The target is 2-amino-thiazoline-4-carboxylic acid hydrolase from Pseudomonadota, possibly just one domain of it. Its site spans several helices and neighbouring loops, and the binder is a 112-residue nanobody.

Target sequence: MAASSPAGKDIEVTQQGHDKELPTLTRRRIQAEVIGPIYAEMVAAIGEEKAQAILDAAIRKAAVAEGKHFAALAPGGVTSMADFIKLYDLWTHDGALEIEVLEASDTTFNFDVTRCRYAESYREMGLGQIGHLMSCNRDGTFCQGYDPNIQLDRKQTIMAGAPRCTFRYSYKSEAE

Starting nanobody: EVQLVESGGGLVQAGGSLRLSCVASGITIKTPNFAWYRQPPGNERDWVATILFGGTEYADSVKGRFTVSRDNAKNTLYLQMNSLEPEDTATYYCWDINRDIWGQGTLVTVSS

Structure prediction before any mutation:
Amino acid sequence: MAASSPAGKDIEVTQQGHDKELPTLTRRRIQAEVIGPIYAEMVAAIGEEKAQAILDAAIRKAAVAEGKHFAALAPGGVTSMADFIKLYDLWTHDGALEIEVLEASDTTFNFDVTRCRYAESYREMGLGQIGHLMSCNRDGTFCQGYDPNIQLDRKQTIMAGAPRCTFRYSYKSEAE
Amino acid sequence: EVQLVESGGGLVQAGGSLRLSCVASGITIKTPNFAWYRQPPGNERDWVATILFGGTEYADSVKGRFTVSRDNAKNTLYLQMNSLEPEDTATYYCWDINRDIWGQGTLVTVSS
């Protein structure tokens, strides 16, 4: 057990634990079923602007924590762009994201998303208005926890109505 | 009944400006994820911009020239279009992404 505070089971993830974990799309749907009513109550109590600010902050903190969790599971305790690329299956699994890879290297992971089932699910649930907060805002923030040298530049998203998401991940090396 | 009604279209010379309005009824625009789309004559609808919590996303073709805003008191979404070019000629629609509700559109014609 490599983690100092073992909540997950490293050995199960590396062996058979993955088969028993819920796919990320399913997890997001379950989370959304609870978040939706909570958000509605926050809007009623404190208004939409404050409700969205609280939700955004909470989800970003959760994304950082998730990133730290996976960094602790990294082979040898060292993260890399190559390992991050492999880890990205968590979000693309079972076609939850359909992607077109433009470049993948030790310093670059550029791809476009041509279909996003997270966006589809949130819209079907009537929660599209907070879908960007619940999912898209996690992507760069996850990296803050996983490996802060990995930076995301994403100028458009399907969640926001664009025809595709334009993911541009780069590894920011130390300056002299 | 939920409705989105665009207005403000017209004929304008290249380099000119227009401001489009989208007035919502039966729903509120203070929630995010309202978008502008456009359909050039004989072509598919193209995404233009979307207002989100914390910011707005723009298509590359309009970035720096177009600005989305909203007035929650008037339940109205705006598209300010500056430095218009003939290729901006299209019918412009506002779109409630989450409910998949479109307005009727407003025609913008940019002459050279």

Numbering runs sequentially along each chain, rather than by an antibody scheme. All structures and outcomes here come from computation, not measurement. Each design edits the current lead, initially the starting nanobody, and is compared with it.

## Design 1

Problem: Does G54->D do anything to binding at all?

Solution: Yes, it is predicted to strengthen it. In CDR2, glycine makes no lasting contact, whereas aspartate forms a salt bridge with target R60 and a hydrogen bond to target N137. These gains appear to outweigh the nearby negative charge of target D56. This design becomes the current lead.

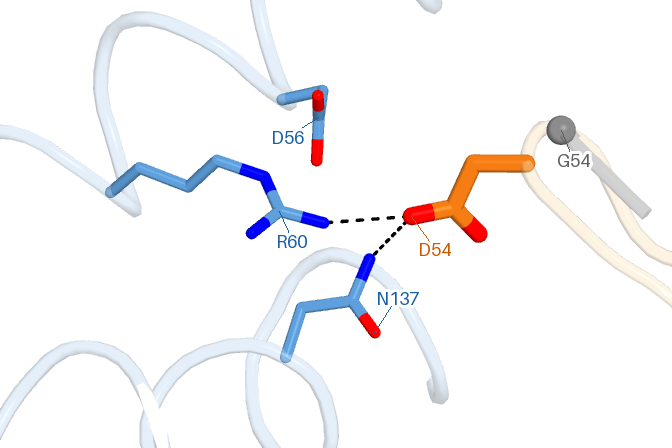
G54->D beside target D56, R60 and N137, with the old side chain gray, the new one orange and target residues blue. The close-ups each come from a single predicted structure, whose polar contacts are dashed; the discussion ignores those that don't recur across predictions.

## Design 2

Problem: Would dropping I29->E from the panel mean missing a better binder?

Solution: No, it is predicted to bind about the same. This CDR1 position goes from no stable contact to resting against target E48 and Q129, and binder K30 and T31 gain hydrogen bonds. However, binder T31 loses packing with target E48, and binder F53 with target D56 and L133. The changes may cancel, and the edit is not kept.

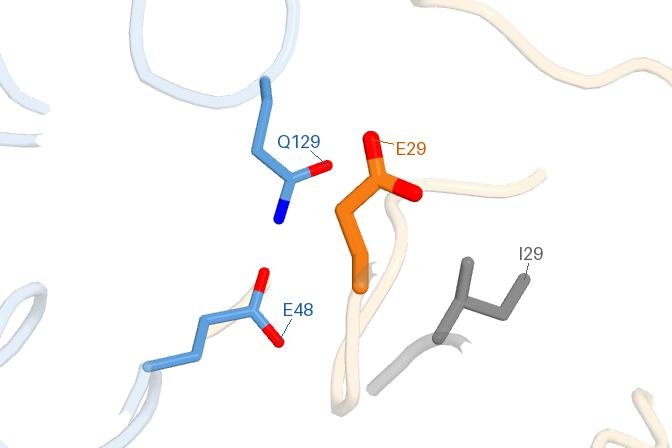
I29->E near target E48 and Q129, with the old binder overlaid on the new pose.

## Design 3

Problem: How would you characterise the effect of N33->D?

Solution: Neutral: predicted binding is essentially unaltered. In CDR1, asparagine lies against target Q129 and hydrogen-bonds to its backbone, while aspartate only grazes it. New contacts elsewhere, including a salt bridge from binder K30 to target E49, may compensate. The lead retains N33.

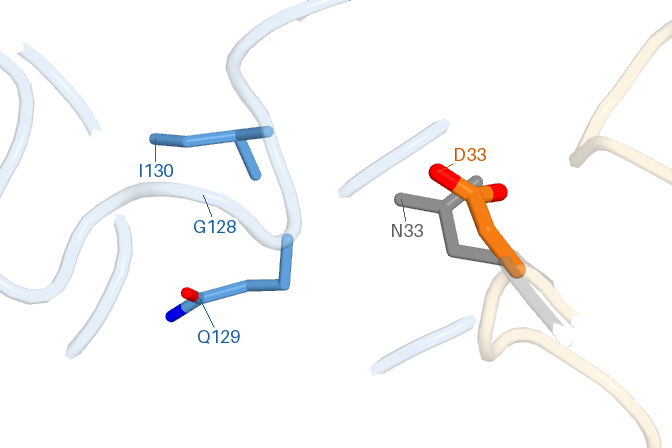
N33->D beside target G128, Q129 and I130.

## Design 4

Problem: What happens to binding if T50->W is introduced?

Solution: Predicted binding falls sharply. This CDR2 threonine sits against target A160 and hydrogen-bonds to its backbone. With tryptophan, the complex cannot be modelled reliably. Losing the small hydroxyl-bearing side chain is a plausible cause, perhaps worsened by crowding. T50 stays.

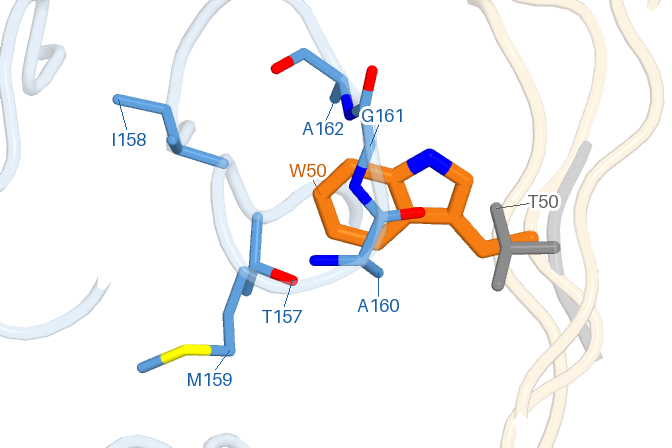
T50->W overlaid on the lead's pose, near target T157 to A162.

## Design 5

Problem: Does the F53->V variant hold onto the target as well as before?

Solution: No, it is expected to hold on less well. The CDR2 phenylalanine covers target Q52, A53, D56 and L133, but valine reaches only Q52. The salt bridge between binder D54 and target R60 also disappears, suggesting that the ring both fills this surface and positions its neighbour. The edit is discarded.

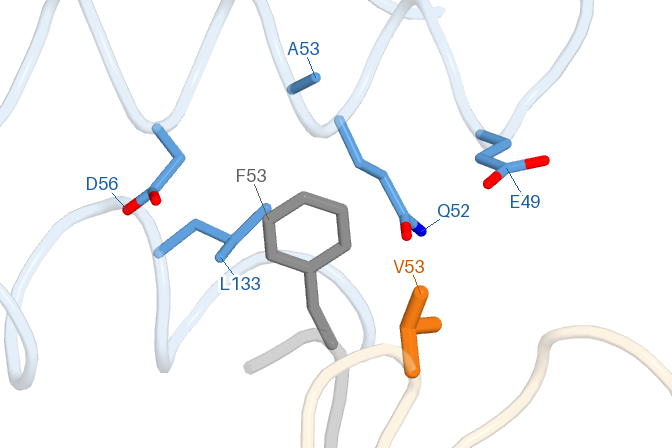
F53->V among target Q52, A53, D56 and L133.

## Design 6

Problem: Does T50->I make any difference to binding?

Solution: Yes, it is predicted to weaken it greatly, and no dependable pose emerges. Isoleucine branches like threonine but is larger and has no hydroxyl to offer the backbone of target A160. Similar branching is apparently not enough, and T50 remains.

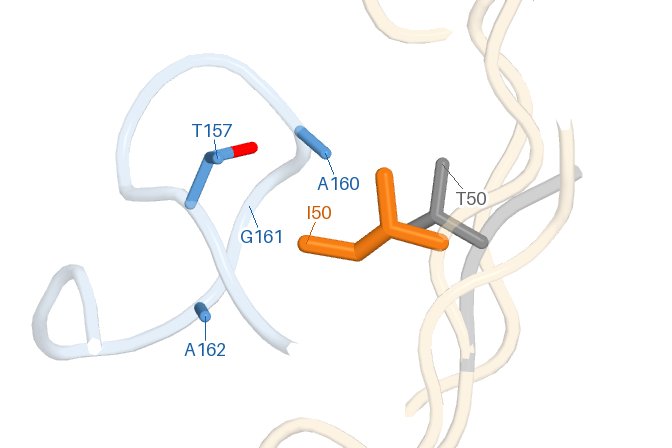
T50->I overlaid on the lead's pose, near target T157, A160 and G161.

## Design 7

Problem: Would leaving out T31->F mean missing a better binder?

Solution: No, predicted binding declines, so it is left out. Both threonine and phenylalanine at this CDR1 position lie against target E48, so the contacts do not explain the loss.

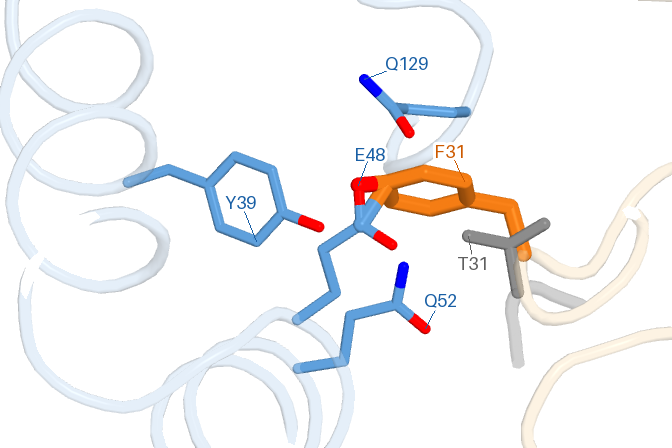
T31->F near target E48, Q52 and Q129.

## Design 8

Problem: What is the effect of E57->D + I97->F?

Solution: Strongly unfavourable: predicted binding suffers badly. In the lead, CDR2's E57 hydrogen-bonds to target H132 and T157 and lies along target K155 to T157, while CDR3's I97 touches target A160. Shortening one and enlarging the other leaves no trustworthy pose. This design alone cannot apportion blame, and neither edit is kept.

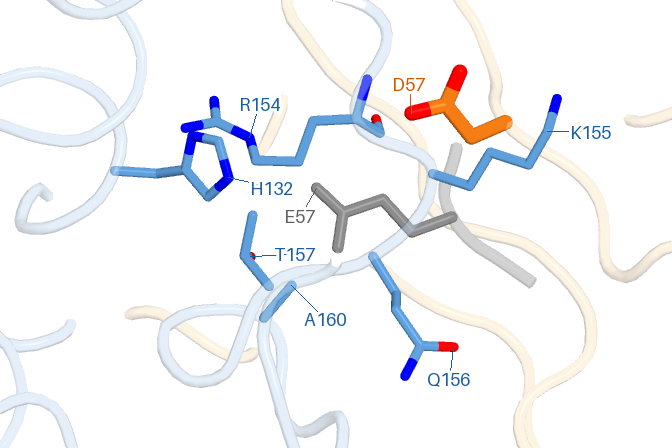
The E57->D edit near target H132, K155, Q156 and T157.

## Design 9

Problem: If E57->W goes in, what happens to binding?

Solution: Predicted binding decreases. Tryptophan rests against target H132, K155 and Q156, but loses glutamate's hydrogen bonds to H132 and to the side chain and backbone of target T157. Aromatic packing seems a poor substitute for polar bonding here. The lead is unchanged.

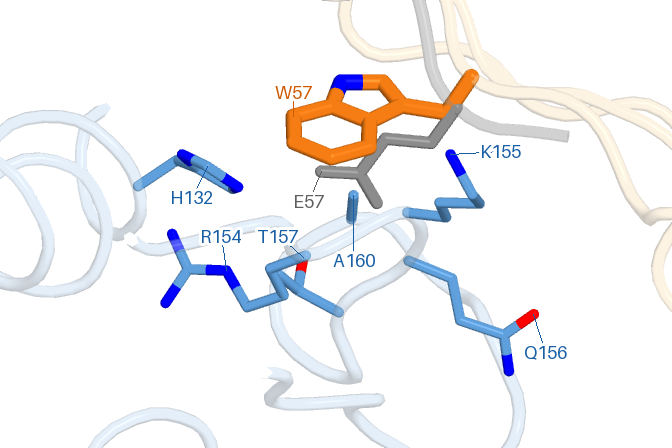
E57->W beside target H132, K155, Q156 and T157.

## Design 10

Problem: With E57->D alone, does the nanobody hold on as well as before?

Solution: No, its predicted hold is far weaker, with no reliable pose. Aspartate keeps the charge but is one carbon shorter, so it probably cannot make the same bonds to target T157. This edit alone could account for the outcome of design 8. It is not adopted.

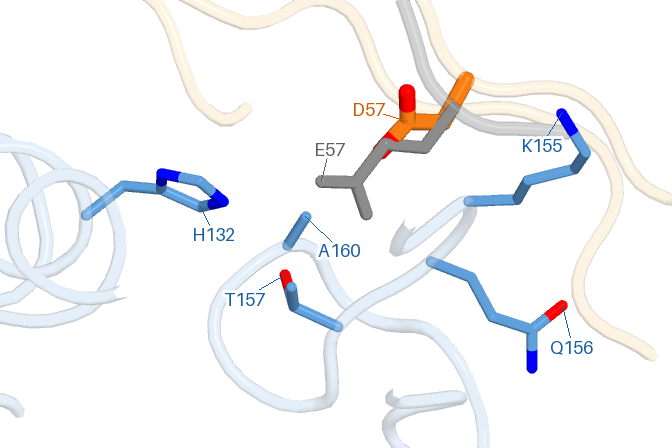
E57->D near target H132, Q156, T157 and A160.

## Design 11

Problem: Does F53->S + N98->Y do anything to binding?

Solution: Yes, it is predicted to weaken it severely. Serine gives up the ring's broad packing and merely brushes target L133. In CDR3, tyrosine still lies against target G128 and Q129, but hydrogen-bonds to the backbone of target M159 instead of Q129. Losing the ring is a likely contributor, given design 5, though the edits are not separated. Both are discarded.

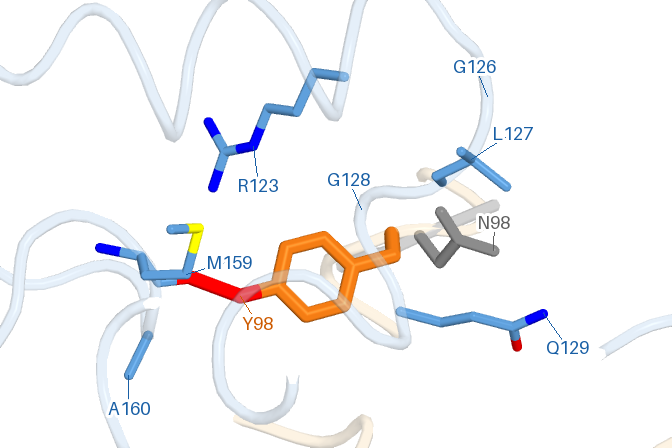
The N98->Y edit near target G128, Q129 and M159.

## Design 12

Problem: Would skipping T50->R mean passing over a better binder?

Solution: No, predicted binding drops steeply, and the pose is unresolved. Arginine can donate hydrogen bonds, but its long, charged side chain probably cannot reproduce threonine's close fit to the backbone of target A160. T50 is retained.

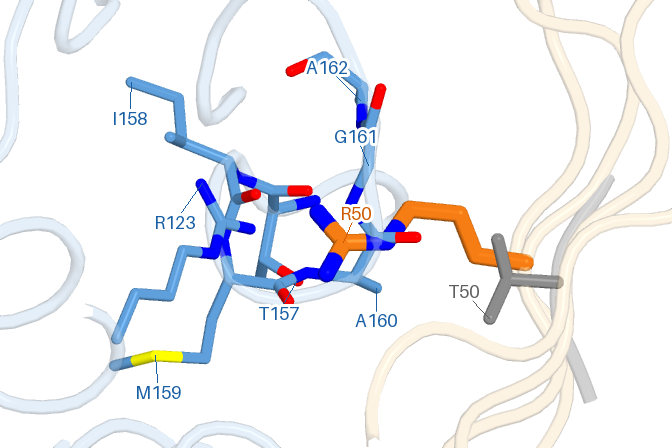
T50->R overlaid on the lead's pose, near target R123 and T157 to A162.

## Design 13

Problem: How would you describe the effect of I97->L + N98->S?

Solution: Favourable: predicted binding improves. Leucine preserves the nonpolar contact with target A160. Serine still touches target Q129 but loses asparagine's hydrogen bond to that backbone and its contact with target G128. Elsewhere, binder T31 gains packing with target E49. These changes do not clearly explain the gain, and neither edit can be credited alone. Both enter the current lead.

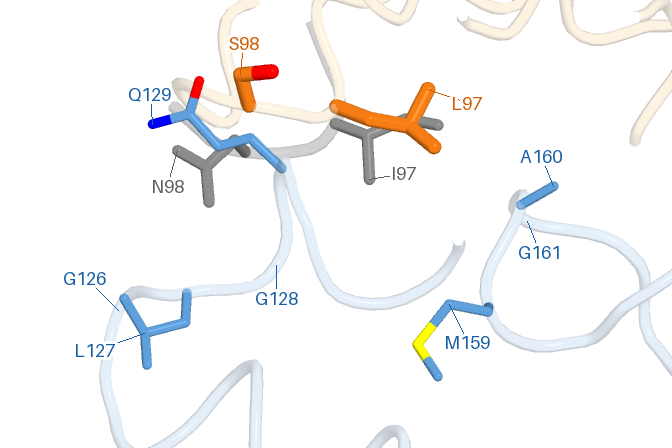
I97->L + N98->S beside target G128, Q129 and A160.

## Design 14

Problem: What happens to binding when E57->Q is introduced?

Solution: Predicted binding increases. Glutamine has glutamate's length without its charge. It keeps the packing along target K155 to T157 and both hydrogen bonds to T157, though the bond to target H132 goes. Binder K30 also gains a salt bridge with target E49. Alongside the aspartate and tryptophan results, this suggests that reaching T157 with a polar group matters more than charge. This design becomes the current lead.

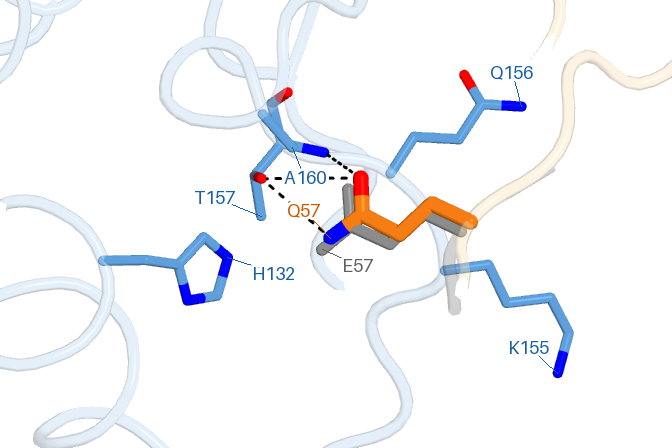
E57->Q beside target H132, K155, Q156 and T157.

## Design 15

Problem: Does the T50->V + L97->D variant hold on as well as before?

Solution: No, it is expected to hold on much less well. Valine matches threonine's shape and still touches target A160, but loses the hydrogen bond to its backbone. Aspartate gives up leucine's packing on that same alanine and only skims target R123, G128 and M159. Either loss could matter, and neither edit is kept.

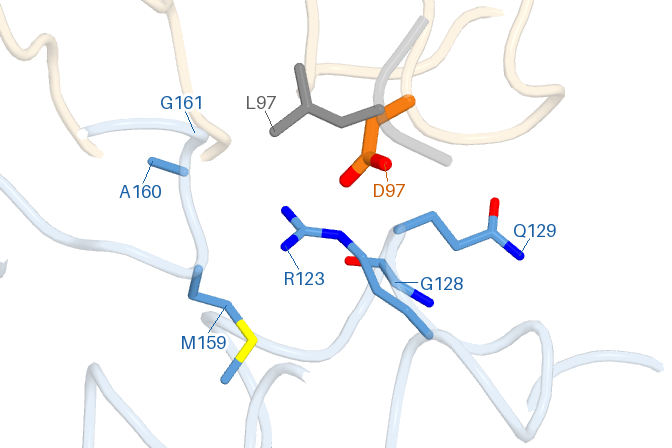
The L97->D edit near target R123, G128, M159 and A160.

## What the predictions favor

The best overall is design 14, carrying G54->D + E57->Q + I97->L + N98->S. It is predicted to bind far better than the starting nanobody, with a confidently modelled interface.

Final nanobody: EVQLVESGGGLVQAGGSLRLSCVASGITIKTPNFAWYRQPPGNERDWVATILFDGTQYADSVKGRFTVSRDNAKNTLYLQMNSLEPEDTATYYCWDLSRDIWGQGTLVTVSS

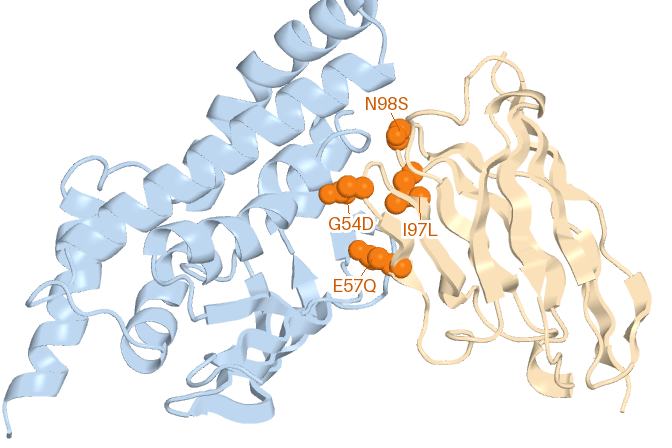
The final complex, with the target pale blue, the binder pale orange and side chains that differ from the start as orange spheres.

Against the target's helices, the predictions favor a broad ring at binder position 53, covering target Q52, A53, D56 and L133, and aspartate at binder 54, pairing with target R60 and N137.

Along the target's loops, they favor precise polar contacts: threonine at binder 50 for the backbone of target A160, and glutamine at binder 57 for target T157. Leucine at binder 97 supplies nonpolar packing on target A160, with serine at 98 as its tested partner. Binder Y37, W47 and L52 also contact this region, but are never varied.

The predictions argue against replacing binder T50, shrinking F53, placing aspartate or tryptophan at 57, or putting phenylalanine at 31. Aspartate or phenylalanine at binder 97 and tyrosine at 98 remain doubtful, since each appears only alongside another edit.